Student: The target is a bacterial protein of the nuclear transport factor 2 family, with this sequence: MSTVENKKLIQDVFAAWARGDGAAFFNTLADDVRWTVIGSCPVSRTYTSRQQFLEGAAKPLSEKLAGPIQPTVRNVIAEGDSVVVQWDGRATTKAGKPYNNSYCWVMRLENGKVKEGTAYIDTELVSELWRS

The binder is an antibody Fv, numbered sequentially along each chain, and it starts as: VH: QVQLQQSDAELVKPGASVKISCKASGYTFTTFNMHWAKQKPEQGLEWIGYIDPDIGTTKYNEKFKGKATLTADKSSSTAYMQLNSLTSEDSAVYFCKREGDDHWGQGTTLTVSS VL: DIQMTQSPASLSVSVGETVTITCRASENIDFYLAWYQQKQGKSPQLLVYATDKLADGVPSRFSGSGSGTQYSLKINSLQSEDFGSYYCQHYGNNTRTFGGGTRLEIK

Structure prediction before any mutation:
């Protein structure tokens, strides 16, 4: 797919997520995706499959929240096979406290699927979730 | 342009089964879950469930477990809902809806009459 | 499961009036609440998601508000094209729950 098509796909995925459907993002990941969460919080590592990422990061995080993260896209930049999304996330923990993180996701696409991704996030906020 | 085209209206007898189709075009079928909803002639939308068309995973409203079965065919970009053991309470308009954004099928009217 | 109680069930108003429709959840749903409009003979259309965010192309005379268990949709300066049915929907988990609906009739 072209750079423009990759950008549109990721924009559509975030729009679907913002309107209540985060599953679109996971369905965009290749089965063998390499997804890296930066830093040293409890979920910081490179996951080497969609299933490993779901079980090791996405599911444990979602279990601490009262519902899905509500994204607000600030900027989308695309070049070559890469798409970069700067976005803010709004969520509430099950204890009723805000979990409002900021993200920069750098993704490389092949054939309409994300093959590699790196999530730059505020890892202290994630660590705080695990301590509470 | 995203389009969801549903199969034609059905008139069936009590006790029968019916299979309603929803053919998707204008996007990558496997990216977004497909939801189904029921609307009886007056008011009242009820969510039936969804299917992930990529891996076949489903989630159902408890009220529709055993009544509805959701499937998807990747090669034809078509989602299906089968309704079993039909009664007059199943007479309604049924919609498919792509998850997350505002794309609905046109609706399929099911009439269950003896 | 979460239950959504929507009121009023029907409302008859004139063009230019301001309308408020309410929806109450059986438990805290935070901000995970959408509003849909359905015109007669048509599929539903999304108006509002995440309590107060307008869907693309929705006029600014529509606004949503609320928190916790109580939510509202407000239509300022009602237009003739606004008549129809309105539904709230909770979507904060892997299930969905609609309110019972409000039929808005133009006098």
């Amino acid at each position: 797919m072209s750079t423009v098509e990759n950008k549109k796909l990721i924009q559509d995925v975030f729009a679907a997520w913002a309107r209540g459907d985060g599953a679109a993002f996971f369905n965009t990941l290749a089965d063998d995706v390499r997804w890296t969460v930066i830093g040293s919080c409890p979920v910081s590592r490179t996951y080497t499959s969609r299933q490993q990422f779901l079980e090791g990061a996405a599911k444990p995080l979602s279990e601490k929240l009262a519902g899905p993260i509500q994204p607000t896209v600030r900027n989308v930049i695309a070049e070559g096979d890469s798409v970069v999304v700067q976005w803010d996330g709004r969520a509430t923990t099950k204890a009723g406290k805000p979990y409002n993180n900021s993200y920069c996701w750098v993704m490389r696409l092949e054939n309409g699927k994300v093959k590699e991704g790196t999530a730059y996030i505020d890892t202290e906020l994630v660590s705080e979730l695990w301590r509470s | 342009q995203v389009q969801l085209q549903q199969s034609d209206a059905e008139l069936v007898k009590p006790g029968a089964s019916v299979k309603i189709s929803c053919k998707a075009s204008g996007y990558t079928f496997t990216t977004f879950n497909m939801h189904w909803a029921k609307q009886k002639p007056e008011q009242g939308l009820e969510w039936i469930g969804y299917i992930d068309p990529d891996i076949g995973t489903t989630k159902y409203n408890e009220k529709f477990k055993g009544k509805a079965t959701l499937t998807a065919d990747k090669s034809s970009s078509t989602a299906y809902m089968q309704l079993n053991s039909l009664t007059s309470e199943d007479s309604a308009v049924y919609f498919c809806k792509r998850e997350g954004d505002d794309h609905w099928g046109q609706g399929t009217t099911l009439t269950v009459s003896s | 499961d979460i239950q959504m109680t929507q009121s009023p069930a029907s409302l008859s108003v004139s063009v230019g009036e301001t309308v408020t429709i309410t929806c109450r959840a059986s438990e805290n749903i935070d901000f995970y609440l959408a509003w849909y409009q359905q015109k007669q003979g048509k599929s539903p259309q999304l108006l509002v998601y995440a309590t107060d965010k307008l869907a693309d192309g929705v006029p600014s005379r529509f606004s949503g508000s609320g928190s916790g268990t109580q939510y509202s949709l407000k239509i300022n300066s009602l237009q003739s094209e606004d008549f129809g049915s309105y539904y709230c929907q909770h979507y904060g988990n892997n299930t969905r729950t609609f309110g019972g609906g409000t039929r808005l009739e133009i006098k």

How does it sit on the target?

Tutor: The prediction cannot place it reliably, so there are no starting contacts to trust. All the structures and binding effects here come from computation, not measurement.

Student: The first step changes VL Tyr32 to Phe, in CDR-L1. What happens?

Tutor: It comes out behind in the prediction. The substitution removes a hydroxyl and keeps the ring, but neither version has a dependable pose, so no contact explains the drop.

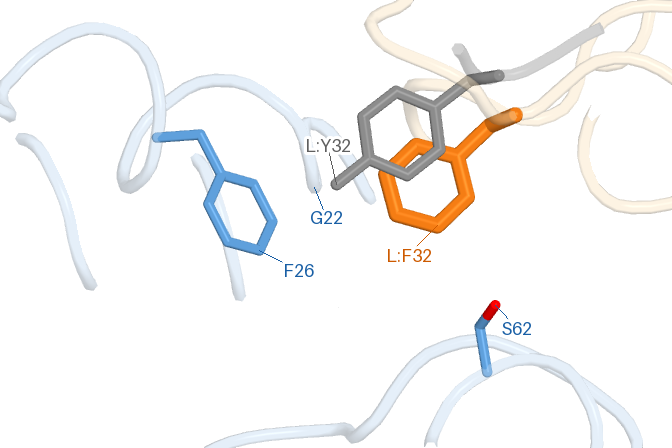
VL Tyr32 to Phe near target Gly22, Phe26 and Ser62, with the old binder overlaid on the new pose, the old side chain gray, the new one orange and target residues blue. These views use one predicted model apiece and draw its polar contacts as dashes; some don't hold up in repeat predictions, and the text doesn't count them.

Student: What about VH Gly100 to Asn, in CDR-H3?

Tutor: That underperforms the starting design in silico. Replacing glycine restricts a loop's backbone, which might matter, but the binder's placement is still uncertain.

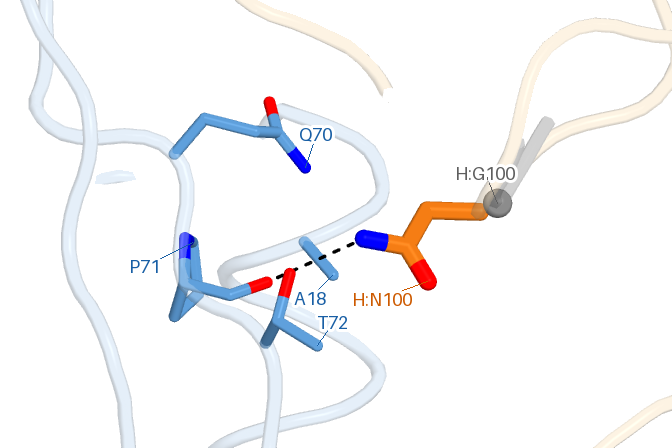
VH Gly100 to Asn near target Ala18, Gln70, Pro71 and Thr72, with the old binder overlaid on the new pose.

Student: And VH Asp54 to Tyr in CDR-H2, together with VL Arg96 to Phe in CDR-L3?

Tutor: The pair is predicted to be damaging. Two charges give way to aromatic rings without producing a settled pose, and neither can be blamed separately. The starting design remains the running best.

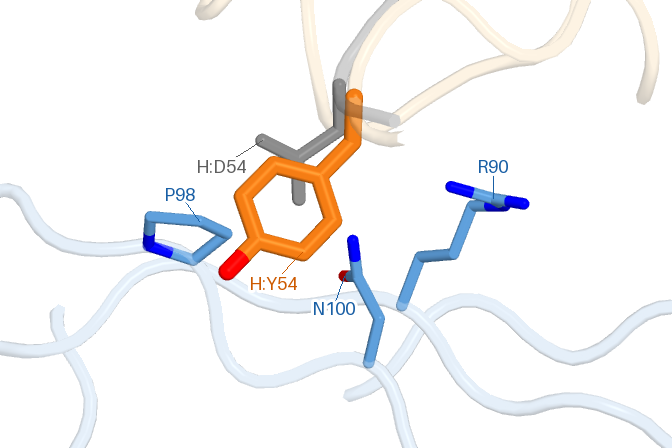
VH Asp54 to Tyr near target Arg90, Pro98 and Asn100, with the old binder overlaid on the new pose.

Student: Suppose we combine VH Phe32 to Tyr in CDR-H1, VH Asp54 to Asn and VL Tyr32 to Arg.

Tutor: This comes out ahead in the prediction and becomes the running best. A well-defined pose now appears. VH Tyr32 rests against the target's helical Ala16 and Ala24, whose small side chains leave room for a ring. VH Asn54 touches and hydrogen-bonds to target Asn27, a natural pairing of amides. VL Arg32 lies against target Pro68 and hydrogen-bonds to its backbone. Any of these could help, so the credit stays shared.

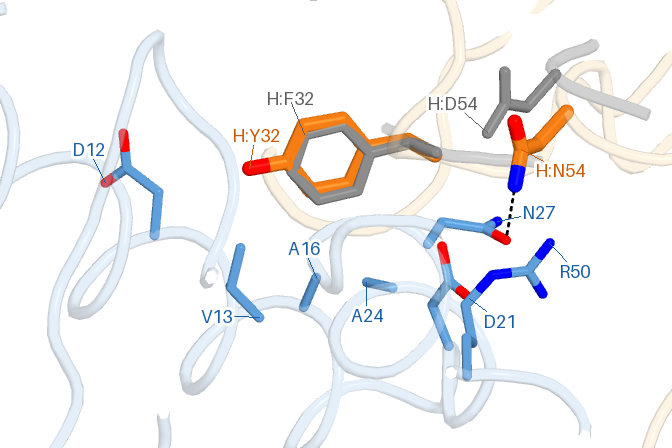
VH Phe32 to Tyr and VH Asp54 to Asn, with target residues including Ala16, Ala24 and Asn27.

Student: From there, what does VL Tyr91 to Phe do in CDR-L3?

Tutor: It is predicted to be damaging. The tyrosine sits against target Arg19 and Gly20, and with phenylalanine the pose becomes unreliable. Only the hydroxyl is missing, which suggests that this site needs a polar tip as well as a ring.

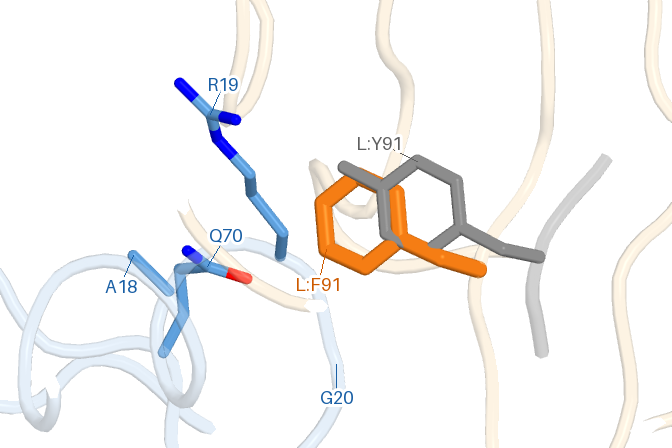
VL Tyr91 to Phe, with target Ala18, Arg19, Gly20 and Gln70.

Student: How about VH Tyr32 to Trp with VH Ile55 to Phe, in CDR-H2?

Tutor: Together they underperform in silico. The tyrosine covers target Ala16 and Ala24, while the isoleucine only grazes target Arg50. With both enlarged, the binder has no clear placement. Crowding is plausible, though we cannot say at which position.

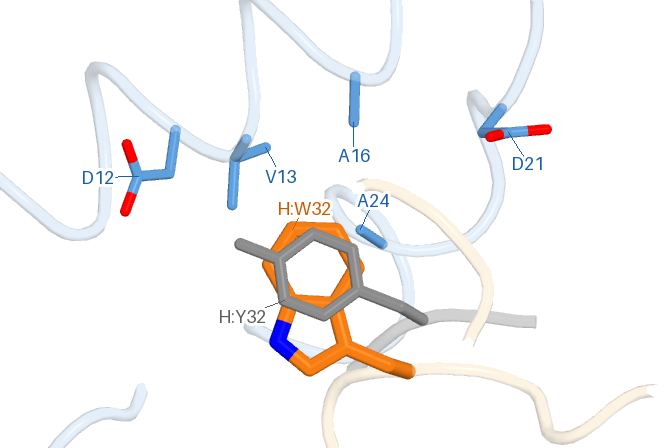
VH Tyr32 to Trp, with target residues including Val13, Ala16 and Ala24.

Student: Next is VH Glu99 to Asp in CDR-H3, along with VL Arg32 to His.

Tutor: The combination is predicted to be advantageous, and both substitutions are carried forward. VL His32 keeps the contact and backbone hydrogen bond with target Pro68 and adds contact with Gly67, so its flat ring may suit that loop. VH Asp99 touches target Asp21, as the glutamate did, but now brings like charges close together. That would normally be unfavorable, and this step cannot tell us whether the aspartate helps.

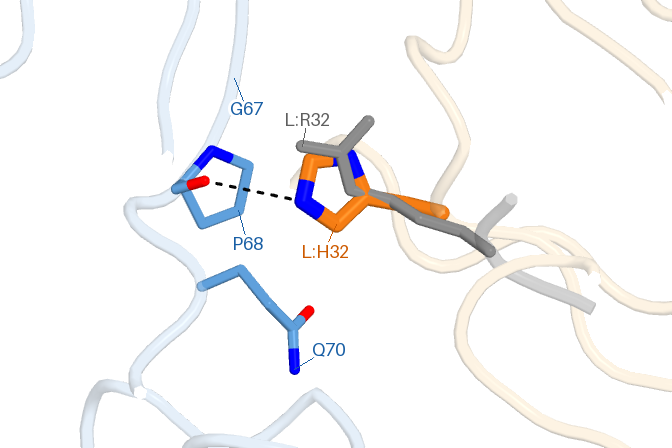
VL Arg32 to His, with target Gly67, Pro68 and Gln70.

Student: What if VL Asp30 goes to Glu and VL Phe31 to Met, both in CDR-L1, with VL Tyr91 to Trp?

Tutor: That variant falls far behind in the prediction. In the running best, VL Asp30 hydrogen-bonds to target Thr92, VL Phe31 leans on the strand residues Gln70 and Arg90, and VL Tyr91 meets Arg19 and Gly20. The substitutions alter reach or shape at all three, and the pose is no longer trustworthy. Their individual effects are unknown.

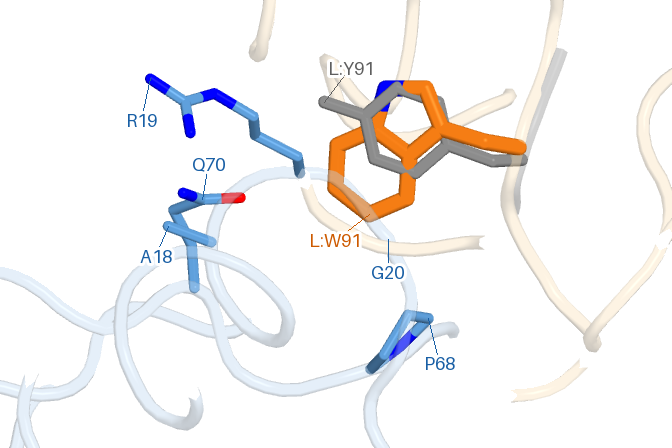
VL Tyr91 to Trp, with target residues including Arg19, Gly20 and Gln70.

Student: And VL His32 to Asn alone?

Tutor: It is predicted to be severely damaging, and the defined pose is lost. Asparagine can donate a hydrogen bond, but it is smaller than histidine or arginine. It may lack the reach and surface to bond to the target's Pro68 backbone while also lying against that loop.

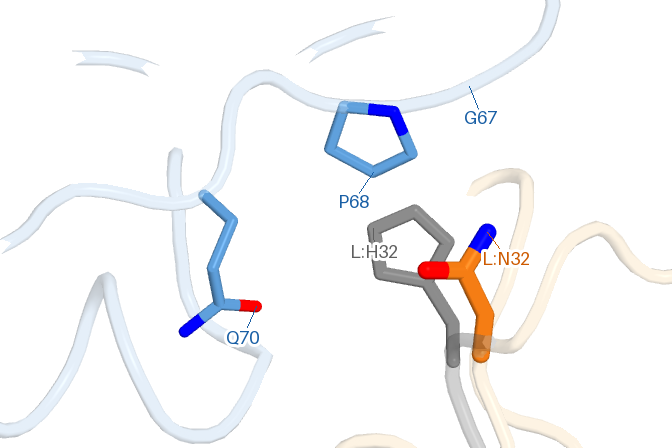
VL His32 to Asn, overlaid on the earlier design's pose, with target Gly67, Pro68 and Gln70.

Student: What does VL Ala55 to Glu do, in CDR-L2?

Tutor: It outperforms the running best in silico and replaces it. Alanine has no consistent target contact, whereas glutamate forms a salt bridge with target Arg19. That charge pairing probably explains the gain, which comes even though VL Phe31 loses contact with target Gln70.

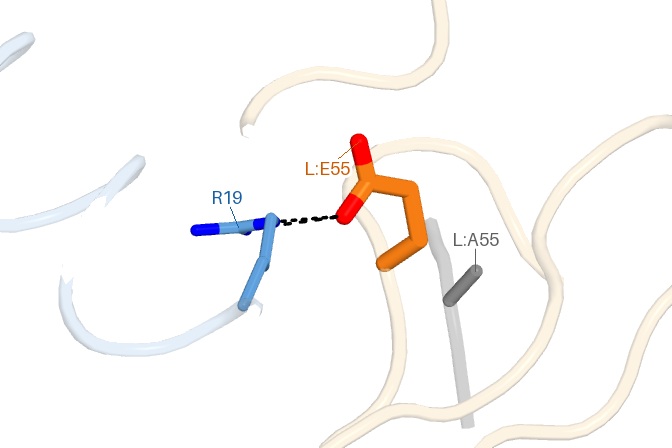
VL Ala55 to Glu, with target Arg19.

Student: How does VH Thr31 to Ile fare, in CDR-H1?

Tutor: It is predicted to be advantageous, so we keep it. Like threonine, isoleucine touches target Ala24 and hydrogen-bonds through its own backbone to Asn27, but it also reaches Thr28. More nonpolar surface against this helix is a likely benefit. Elsewhere, VH Tyr32 gains contact with target Val13 and VL Phe31 regains Gln70, while VL Tyr91 loses a hydrogen bond to the target's Ala18 backbone.

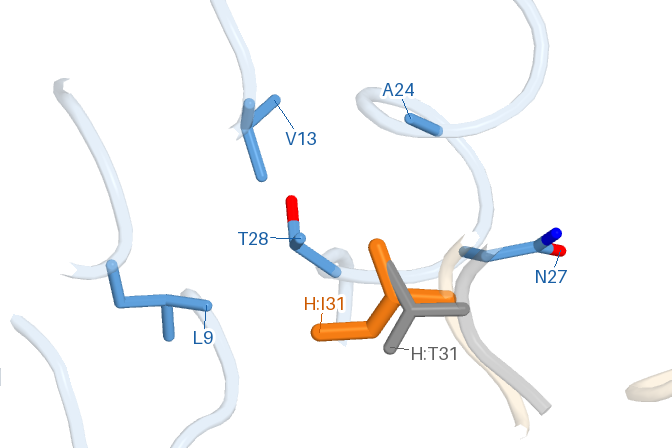
VH Thr31 to Ile, with target residues including Ala24, Asn27 and Thr28.

Student: And VL Thr95 to Val, in CDR-L3?

Tutor: That is predicted to be tolerated, with little change either way. The two residues are similar in shape and neither makes lasting contact with the target. Threonine stays.

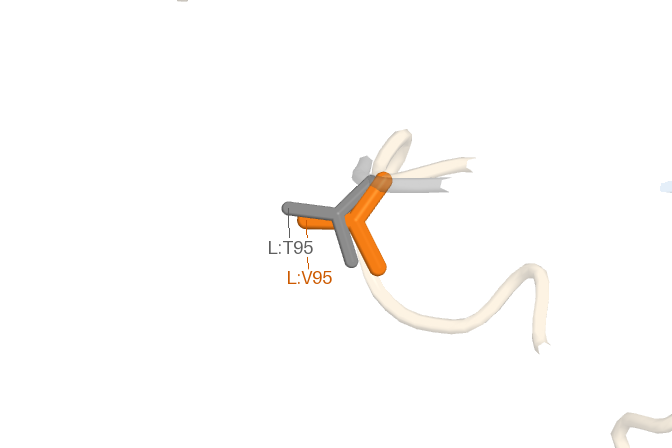
VL Thr95 to Val, with no target residue near enough to draw.

Student: What about VH Ile31 to Ser?

Tutor: It underperforms by a wide margin in silico. Serine merely brushes target Asp21, Ala23, Ala24, Asn27 and Thr28, without isoleucine's close packing or the backbone bond to Asn27. A new hydrogen bond from VL Asp30 to the target's Thr92 backbone does not compensate. With isoleucine also ahead of threonine, this position seems to favor nonpolar bulk.

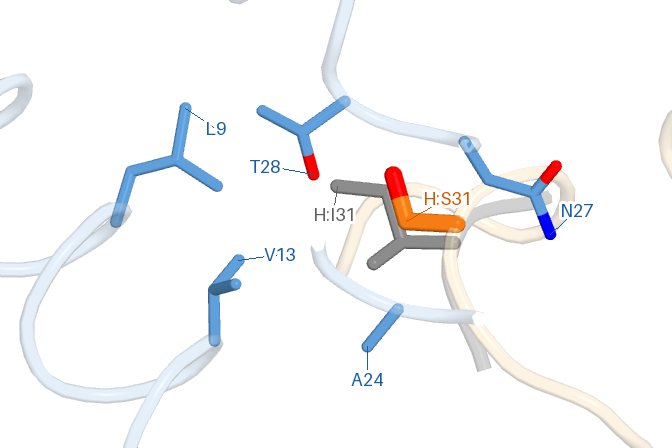
VH Ile31 to Ser, with target residues including Ala24, Asn27 and Thr28.

Student: Suppose VL Gly92 goes to Phe, in CDR-L3.

Tutor: It comes out about level in the prediction and is not adopted. Where glycine has no steady partner, the ring meets target Ala66 and Gly67, and VL Tyr91 recovers its bond to the Ala18 backbone. However, VL His32 loses target Gly67 and VH Tyr32 loses Val13. The gains and losses may simply cancel.

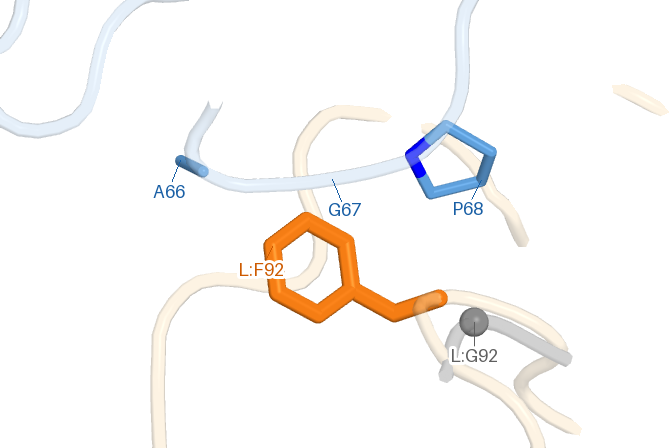
VL Gly92 to Phe, with target Ala66, Gly67 and Pro68.

Student: What happens with VL His32 to Arg plus VL Thr51 to Ala, in CDR-L2?

Tutor: The pair comes out behind in the prediction, and the contacts do not show why. Arginine keeps histidine's contacts with target Gly67 and Pro68, including the backbone bond. Neither residue at VL position 51 engages the target consistently, and VL Tyr91 even regains its bond to the Ala18 backbone. Either substitution could be responsible.

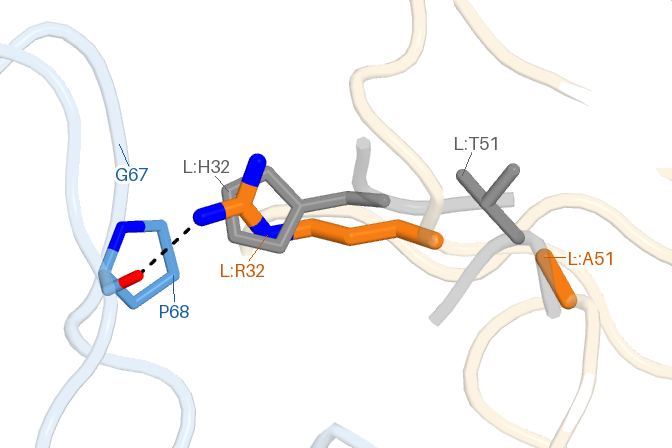
VL His32 to Arg and VL Thr51 to Ala, with target Gly67 and Pro68.

Student: And VL Tyr49 to Asp, in the framework?

Tutor: That is predicted to be highly damaging. The tyrosine lies against target Ala18 and Arg19, and with aspartate no reliable pose remains. An acid near arginine sounds attractive, but this position probably needs the ring's broad surface, which a short carboxylate cannot supply.

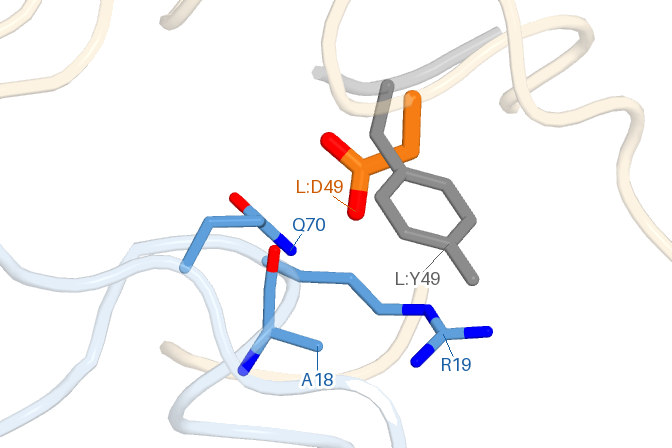
VL Tyr49 to Asp, overlaid on the earlier design's pose, with target Ala18, Arg19 and Gln70.

Student: Which design is best overall?

Tutor: The one reached with VH Thr31 to Ile. It also carries VH Tyr32, Asn54 and Asp99, and VL His32 and Glu55. It comes out far ahead of the start in the prediction, with a confidently modelled interface, and its sequence is: VH: QVQLQQSDAELVKPGASVKISCKASGYTFTIYNMHWAKQKPEQGLEWIGYIDPNIGTTKYNEKFKGKATLTADKSSSTAYMQLNSLTSEDSAVYFCKRDGDDHWGQGTTLTVSS VL: DIQMTQSPASLSVSVGETVTITCRASENIDFHLAWYQQKQGKSPQLLVYATDKLEDGVPSRFSGSGSGTQYSLKINSLQSEDFGSYYCQHYGNNTRTFGGGTRLEIK

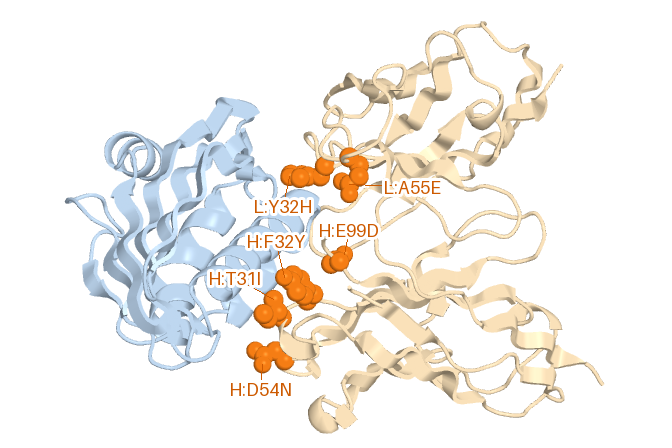
The whole final complex, with the target pale blue, the binder pale orange and side chains that differ from the start as orange spheres.

Student: So what does this target want from a binder?

Tutor: Against its helical surface at Val13, Ala16, Ala24 and Thr28, the predictions favor nonpolar bulk and a ring, supplied by VH Ile31 and Tyr32. Target Asn27 takes hydrogen bonds from VH Asp52, Asn54 and the Ile31 backbone.

Around target Arg19, they favor aromatic packing from VL Tyr49 and Tyr91, plus an acid at VL position 55. VL Tyr91 also hydrogen-bonds to target Gln70, and VL Arg96 to the Gly20 backbone. The target's Gly67 and Pro68 suit a side chain that both packs and bonds to backbone, as VL His32 does. VL Phe31 and Asp30 meet the neighboring strands, though neither is tested alone.

The predictions argue against shrinking VH Ile31 or VL His32, removing the hydroxyl of VL Tyr91, or trading the ring of VL Tyr49 for a charge. Added bulk brings no predicted gain when it displaces existing contacts, and the closeness of VH Asp99 to target Asp21 is an open question that I would not copy as a rule.